Q: The target is a bacterial tRNA (cytidine(34)-2'-O)-methyltransferase: MNIDAPLLRLALYQPDIPQNVGAAIRLCACLDLGLDVIEPCGFPWDERKVRGAAMDYFDKLSPVRHSSWNTFRETYRDKGRVLLLTTQSDLSYSRMRFLPGDILLTGRESAGVPESVHDAADMRIGIPMAAGLRSLNVINAAAMVLGEALRQTRWNITPGSDKKQGSVLKAKDADP

The starting design is a 63-residue minibinder: SLEELMEKIEKKFGRQQFDFIYAKAKEYAEKNGKSLEEVFKVAEKISEKAGILSVLKFLIPDI

Backbone model:
């Protein structure tokens, strides 16, 4: 059924800019991550426009589209934490413990997320920034956070289902 | 058997999440003086009624 379920996911809350959706598609396809879009978008969803922005990567990964925040939350109930990336948090992503199933949620480029979504997220995390500078592009920020999450949950993990380690699981070795 | 328990969990959560579960189950077993099969028996039972977060809370108590 879901044998190849993504380790982690990126979710875009009502994105305003097709180019950022395209960048997210490329990012998630390259890193083998899930991608969700929570509608409505701030532009008319047109497969040609999104495909144009995502280029060849659209054929590798199509976003899961959710009609609403509530539909998105129900889809992933008990499947992962929702981690809101926000400038309103004092918790640096670098101090965060990431887990399989985690969903990084980014807000609208111009307006973030409504207070109800902000408060409903399981955690709120941020990126420490130099004083006096404006915020990062939302997808660049997501990539920094997902890189750390992958370091913790994939790149430092030895595959347990690899049959090359099957000799450790032989019957005579499995039950001393 | 351990293999059957592992296959059930991998089927439910997928290979990538399973690899993380396996690593944490091995750490838990070593820390608590239990066999990997004993740990996976509990993890699989949790997984029948709940999702990845519940399994991980068993394996990693400080989350």
């Amino acid at each position: 059924m879901n044998i190849d379920a993504p380790l982690l996911r990126l979710a875009l809350y009502q994105p305003d800019i097709p180019q950022n959706v395209g960048a997210a598609i490329r990012l998630c396809a390259c890193l083998d991550l899930g991608l969700d879009v929570i509608e409505p978008c701030g532009f008319p969803w047109d497969e040609r426009k999104v495909r144009g922005a995502a280029m060849d990567y659209f054929d590798k990964l199509s976003p899961v589209r959710h009609s609403s925040w509530n539909t998105f939350r129900e889809t992933y109930r008990d499947k992962g934490r929702v981690l809101l990336l926000t400038t309103q948090s004092d918790l640096s992503y670098s101090r965060m413990r990431f887990l399989p199933g985690d969903i990084l949620l980014t807000g609208r480029e111009s307006a973030g997320v409504p207070e109800s979504v902000h408060d409903a997220a399981d955690m709120r995390i941020g990126i420490p920034m130099a004083a006096g500078l404006r915020s990062l592009n939302v997808i660049n920020a997501a990539a920094m956070v997902l890189g750390e999450a992958l370091r913790q949950t994939r790149w430092n993990i030895t595959p347990g289902s690899d049959k090359k380690q099957g000799s450790v699981l032989k019957a005579k070795d499995a039950d001393p | 058997s351990l293999e059957e328990l592992m296959e059930k969990i991998e089927k439910k959560f997928g290979r990538q999440q399973f690899d993380f579960i396996y690593a944490k189950a091995k750490e838990y077993a070593e820390k608590n003086g239990k066999s990997l099969e004993e740990v996976f028996k509990v993890a699989e039972k949790i997984s029948e009624k709940a999702g990845i977060l519940s399994v991980l809370k068993f394996l990693i108590p400080d989350i």

Where does it sit?

A: Binder helix 2 lies against target L7, D32, L99, P100 and the stretch from T153 to G160. Helix 4 and its flanking loops meet target D78, G80, R81, R97, L99 and P100. All structures and outcomes here are computed, not measured.

Q: With the starting design as the reference, what does F13S+Q16V+F20R do?

A: It is predicted to be strongly deleterious. No reliable pose emerges. In the reference, binder Q16 hydrogen-bonds to target D32 and R154, while binder F20 rests on target L99, P100, T153 and I157. Valine cannot make those bonds, and arginine probably suits that largely nonpolar patch poorly, but no substitution is isolated.

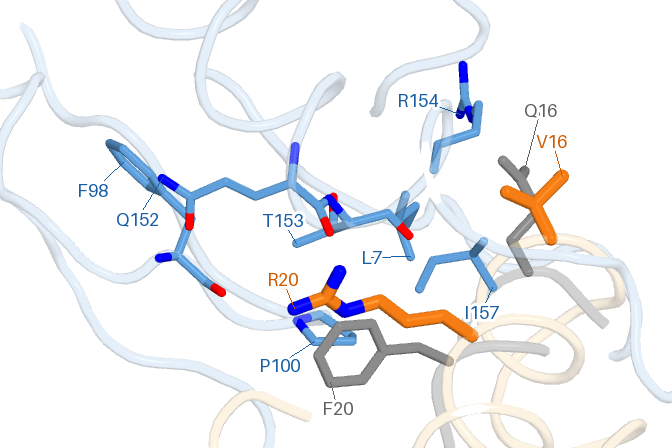
F20R and Q16V laid onto the reference pose, with old side chains gray, new ones orange, and target residues, including L7, P100 and R154, blue. Throughout, dashed lines are the polar contacts of just the one model drawn; the discussion ignores those that don't recur across predictions.

Q: What about Q16Y+F20Y?

A: Predicted affinity is higher, and this becomes the reference. Binder Y16 keeps a hydrogen bond to target D32 and packs against L7, D32 and R154. Binder Y20 holds the old patch except for target L99. The ring at 16 may add useful surface, though either tyrosine could be responsible.

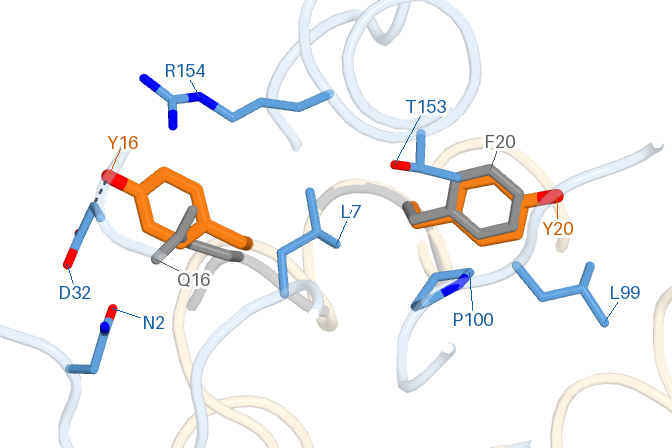
Q16Y and F20Y with target L7, D32, P100 and R154.

Q: And Y16R+Y20F+Y22K?

A: The calculation disfavors it. The pose moves, and binder R16 forms a salt bridge with target D32 but sits near the positive R154. Binder F20 regains target L99, while position 22 loses target G160 and K163. Repulsion and lost packing are both plausible costs.

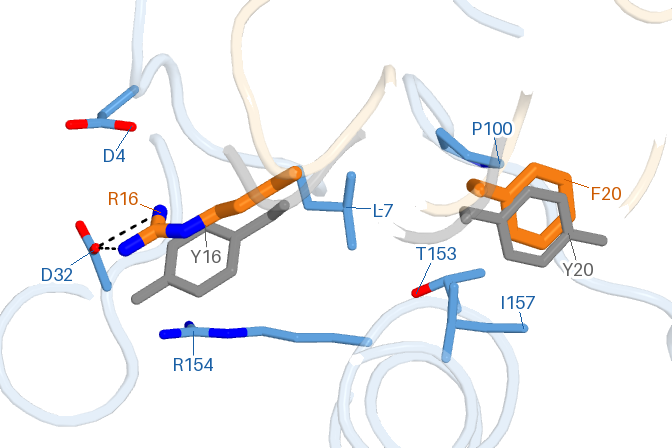
Y16R and Y20F with target D32, P100, R154 and I157.

Q: How does Y16L fare?

A: Predicted affinity is lower. Leucine still touches target L7 and R154 but gives up the packing and hydrogen bond with D32, which appear useful in this reference.

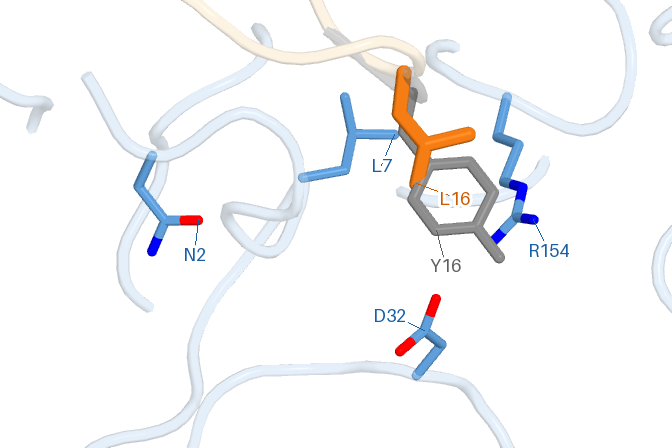
Y16L with target L7, D32 and R154.

Q: What does I52L do in helix 4?

A: It is predicted to be beneficial and is carried forward. Isoleucine only grazes the target, whereas leucine rests against target P100. The backbones of binder G51, L52 and L53 also gain hydrogen bonds to target D78, suggesting that the differently branched side chain lets this segment seat better.

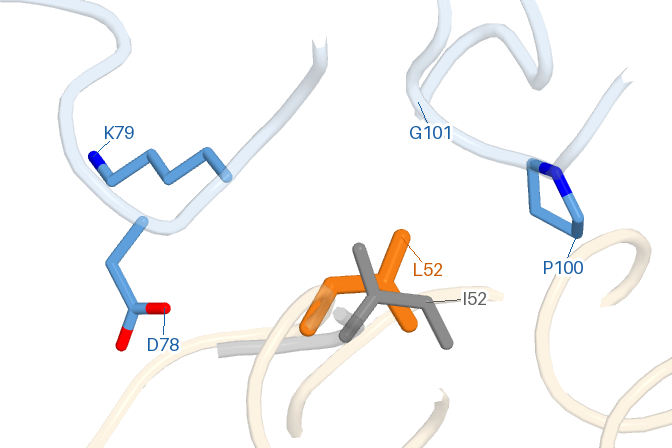
I52L with target D78, K79, P100 and G101.

Q: And E10W, in helix 1?

A: This trial is disfavored by the calculation. Binder E10 touches target I3, but tryptophan finds no lasting partner, and binder R15 loses its backbone bond to I3. A new contact between binder M6 and target V168 apparently does not compensate.

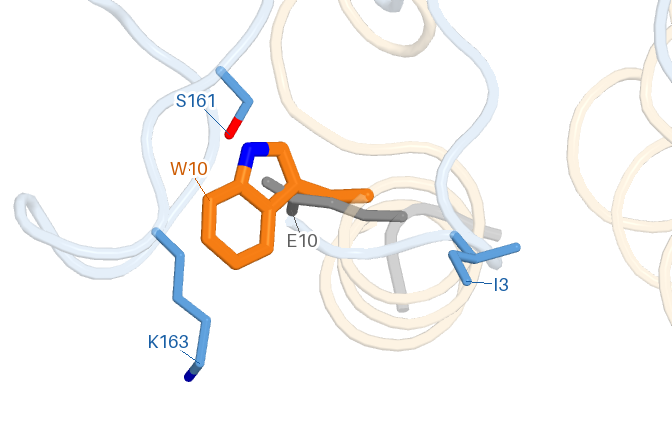
E10W with target I3, S161 and K163.

Q: What comes of F13W+L52K+L56Q?

A: Predicted affinity is much lower. Binder W13 and K52 reach target D4, and binder Q56 hydrogen-bonds to the backbone of target P100. However, position 52 loses target D78 and P100, and hydrogen bonds to target I3 and P6 disappear. Making both leucines polar may undermine helix 4's fit, though W13 could contribute.

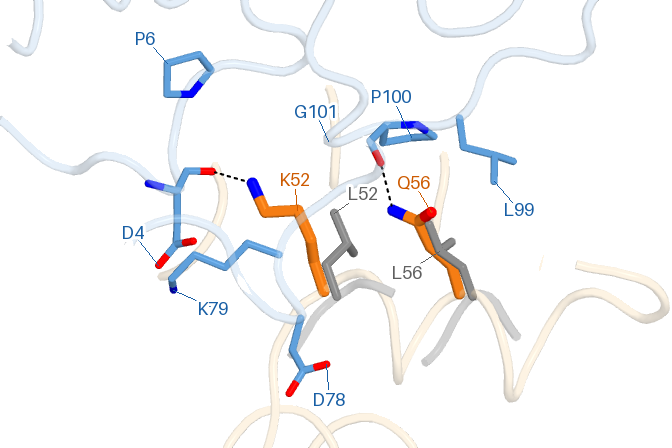
L52K and L56Q with target D4, D78, K79 and P100.

Q: How about K12M+I63M?

A: The pair is predicted to be deleterious. Binder M12 only brushes target M1, and binder M63 meets target L99 as isoleucine does. Despite some added packing elsewhere, binder G51 and L52 lose their bonds to target D78, a possible cause.

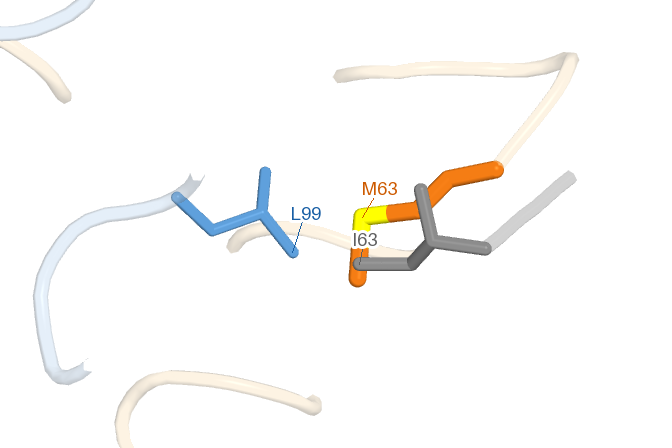
I63M with target L99.

Q: What does Q17T do in helix 2?

A: The calculation favors it, making it the new reference. Glutamine touches target L7 and hydrogen-bonds to the backbone of P6; threonine instead lies against target P100. Its small, partly nonpolar side chain may suit the proline ring well enough to outweigh that bond and lost contacts with target I3.

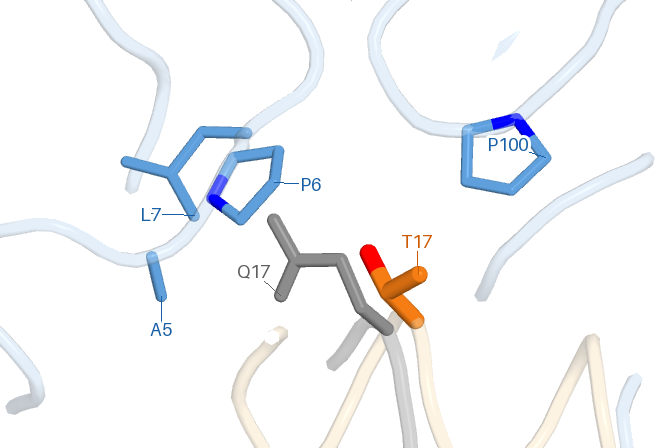
Q17T with target P6, L7 and P100.

Q: And Y16R by itself?

A: It is strongly disfavored by the calculation. Arginine again pairs with target D32 while approaching R154. The binder shifts, losing hydrogen bonds to target G160 and D78. With opposite charges so close together, this spot seems to suit an uncharged side chain better.

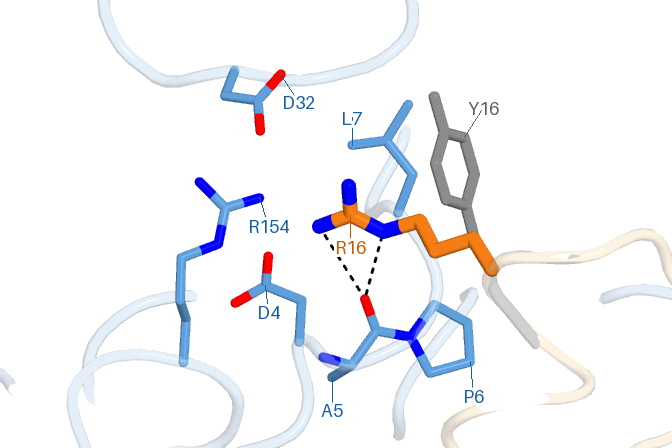
Y16R with target L7, D32 and R154, the old binder laid onto the new pose.

Q: What about G14I, in the loop before helix 2?

A: Predicted affinity falls sharply. Glycine scarcely reaches target A5, while isoleucine packs against A5 and L7, so contacts do not explain the loss. The turn may need glycine's backbone freedom.

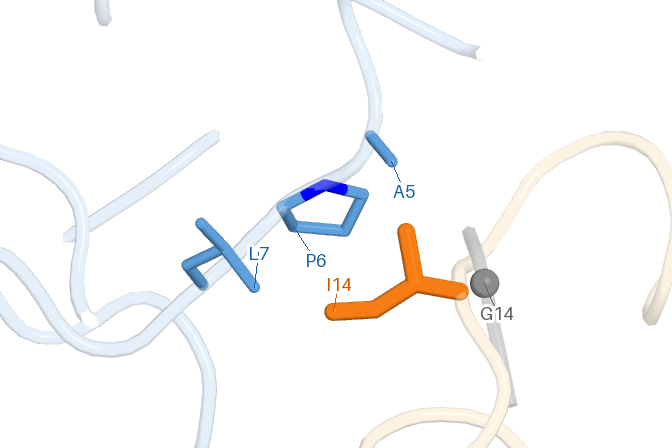
G14I with target A5, P6 and L7.

Q: And its neighbor, R15Y?

A: That is predicted to be highly deleterious. Arginine only skims target P159, G160 and S161, yet the tyrosine variant cannot be placed with confidence. Those faint contacts leave the reason unclear.

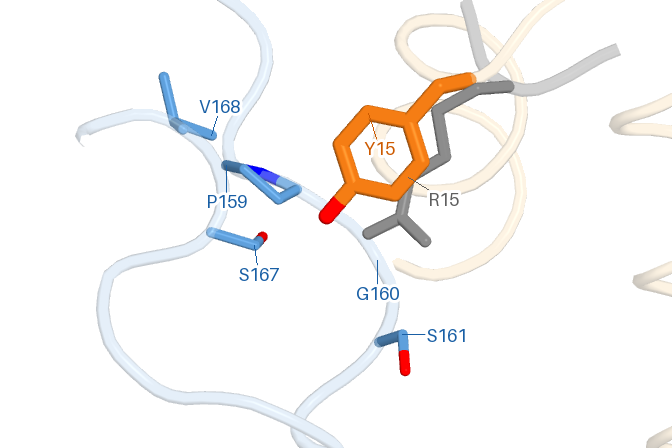
R15Y laid onto the reference pose, with target P159, G160 and S161.

Q: How does F13V+L53N fare?

A: Predicted affinity is far lower. Binder L53 spans target D78 through R81, whereas asparagine hardly engages that loop, and positions 52 and 53 lose their backbone bonds to D78. Binder position 13 also loses target P6, so either substitution may be costly.

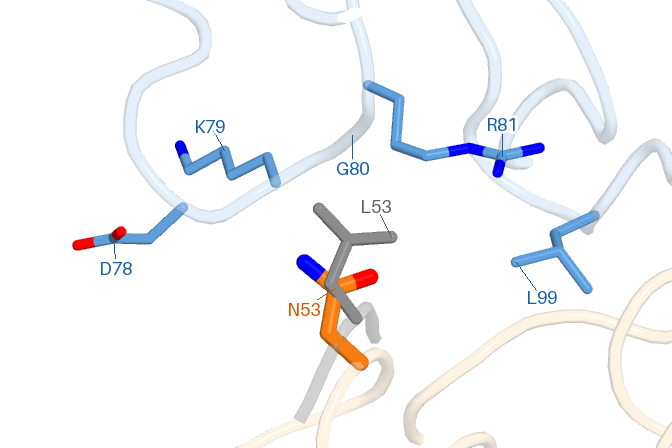
L53N with target D78, K79, G80 and R81.

Q: What happens with F18A+L53A+D62S?

A: The calculation strongly disfavors it. Binder position 18 loses target G160 and S161, position 53 leaves the target's D78 loop, and position 62 loses its salt bridge to target R97. The pose changes too. The smaller side chains probably remove too much interface, though their shares cannot be separated.

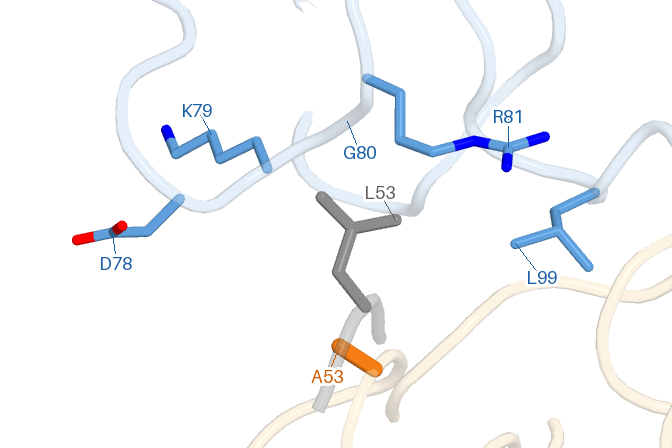
L53A with target D78, G80, R81 and L99.

Q: What does Y16L do in the current reference?

A: Here it is predicted to be neutral. As before, leucine retains target L7 and R154 and loses D32. The reference now carries I52L+Q17T, which may make it less dependent on that bond. Binder Y16 stays.

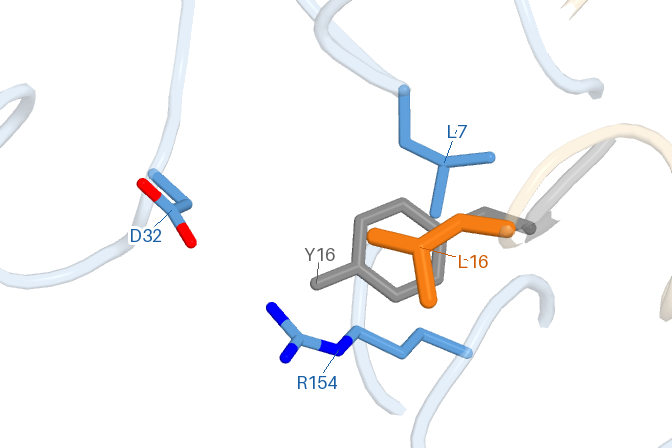
Y16L beside target L7, D32 and R154.

Q: And K12P+L53H?

A: It is predicted to be strongly deleterious. Of leucine's contacts, binder H53 keeps only target R81, and binder L56 comes off target P100. Histidine may fit the loop poorly, while proline, with no steady target contact, may disrupt helix 1.

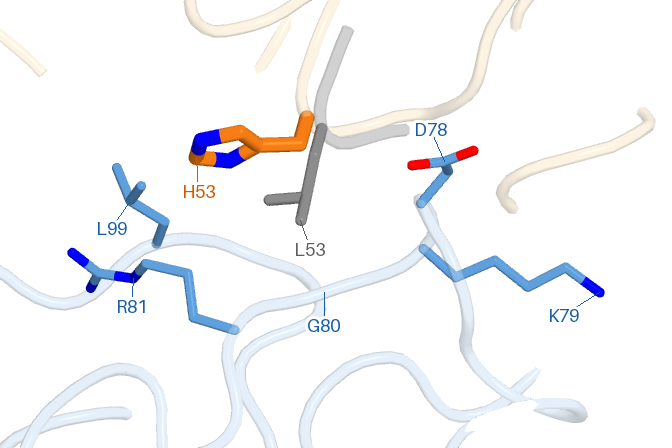
L53H with target D78, G80 and R81.

Q: What about E10R+Y22E+A23V?

A: Predicted affinity is higher, and all three are kept. Binder R10 and E22 have no stable target contact, V23 just grazes target I157, and positions 19 and 22 let go of target G160. Elsewhere, binder R15 gains a salt bridge to target D4, and binder Y16 a hydrogen bond to target R154. The benefit may be indirect, and no single substitution can be credited.

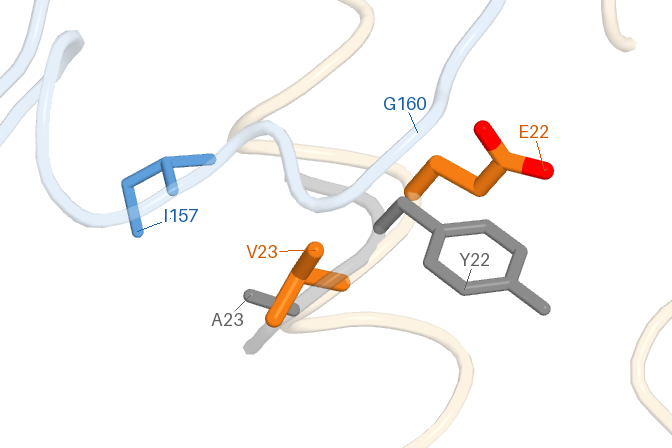
Y22E and A23V with target I157 and G160.

Q: Which design is best overall?

A: That one, with E10R+Q16Y+Q17T+F20Y+Y22E+A23V+I52L. Its modeled interface is confident, and the calculation favors it far above the start: SLEELMEKIRKKFGRYTFDYIEVKAKEYAEKNGKSLEEVFKVAEKISEKAGLLSVLKFLIPDI

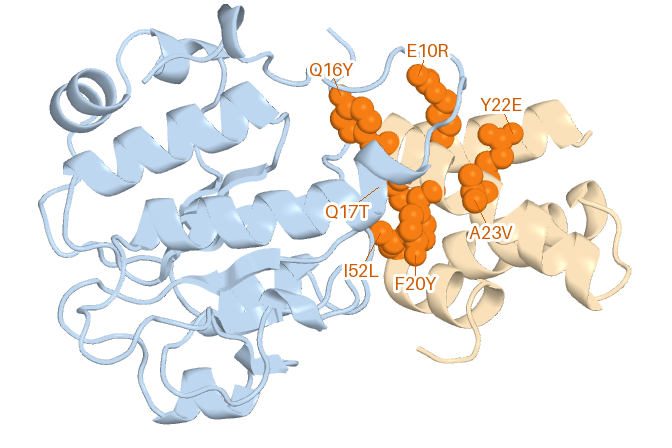
The final complex, with the target pale blue, the binder pale orange and side chains that differ from the start as orange spheres.

Q: What does this target want from a binder?

A: The predictions favor two anchoring regions. On binder helix 2, they favor an uncharged residue at 16 against target L7 and R154: tyrosine also bonds to D32, and leucine matches it only in the later reference. Threonine at 17 meets target P100, and an aromatic ring at 20 covers target P100, T153 and I157.

On helix 4, they favor leucines at 52, 53 and 56, covering target P100 and the D78 to R81 loop, with backbone hydrogen bonds to D78. They also favor keeping binder G14 and R15, the latter paired with target D4 and D32.

They disfavor arginine at binder position 16, tryptophan at 10, and combinations that shrink those leucines or make them polar. An added contact or salt bridge is no assurance of higher predicted affinity, especially when it comes at the cost of the bonds to target D78.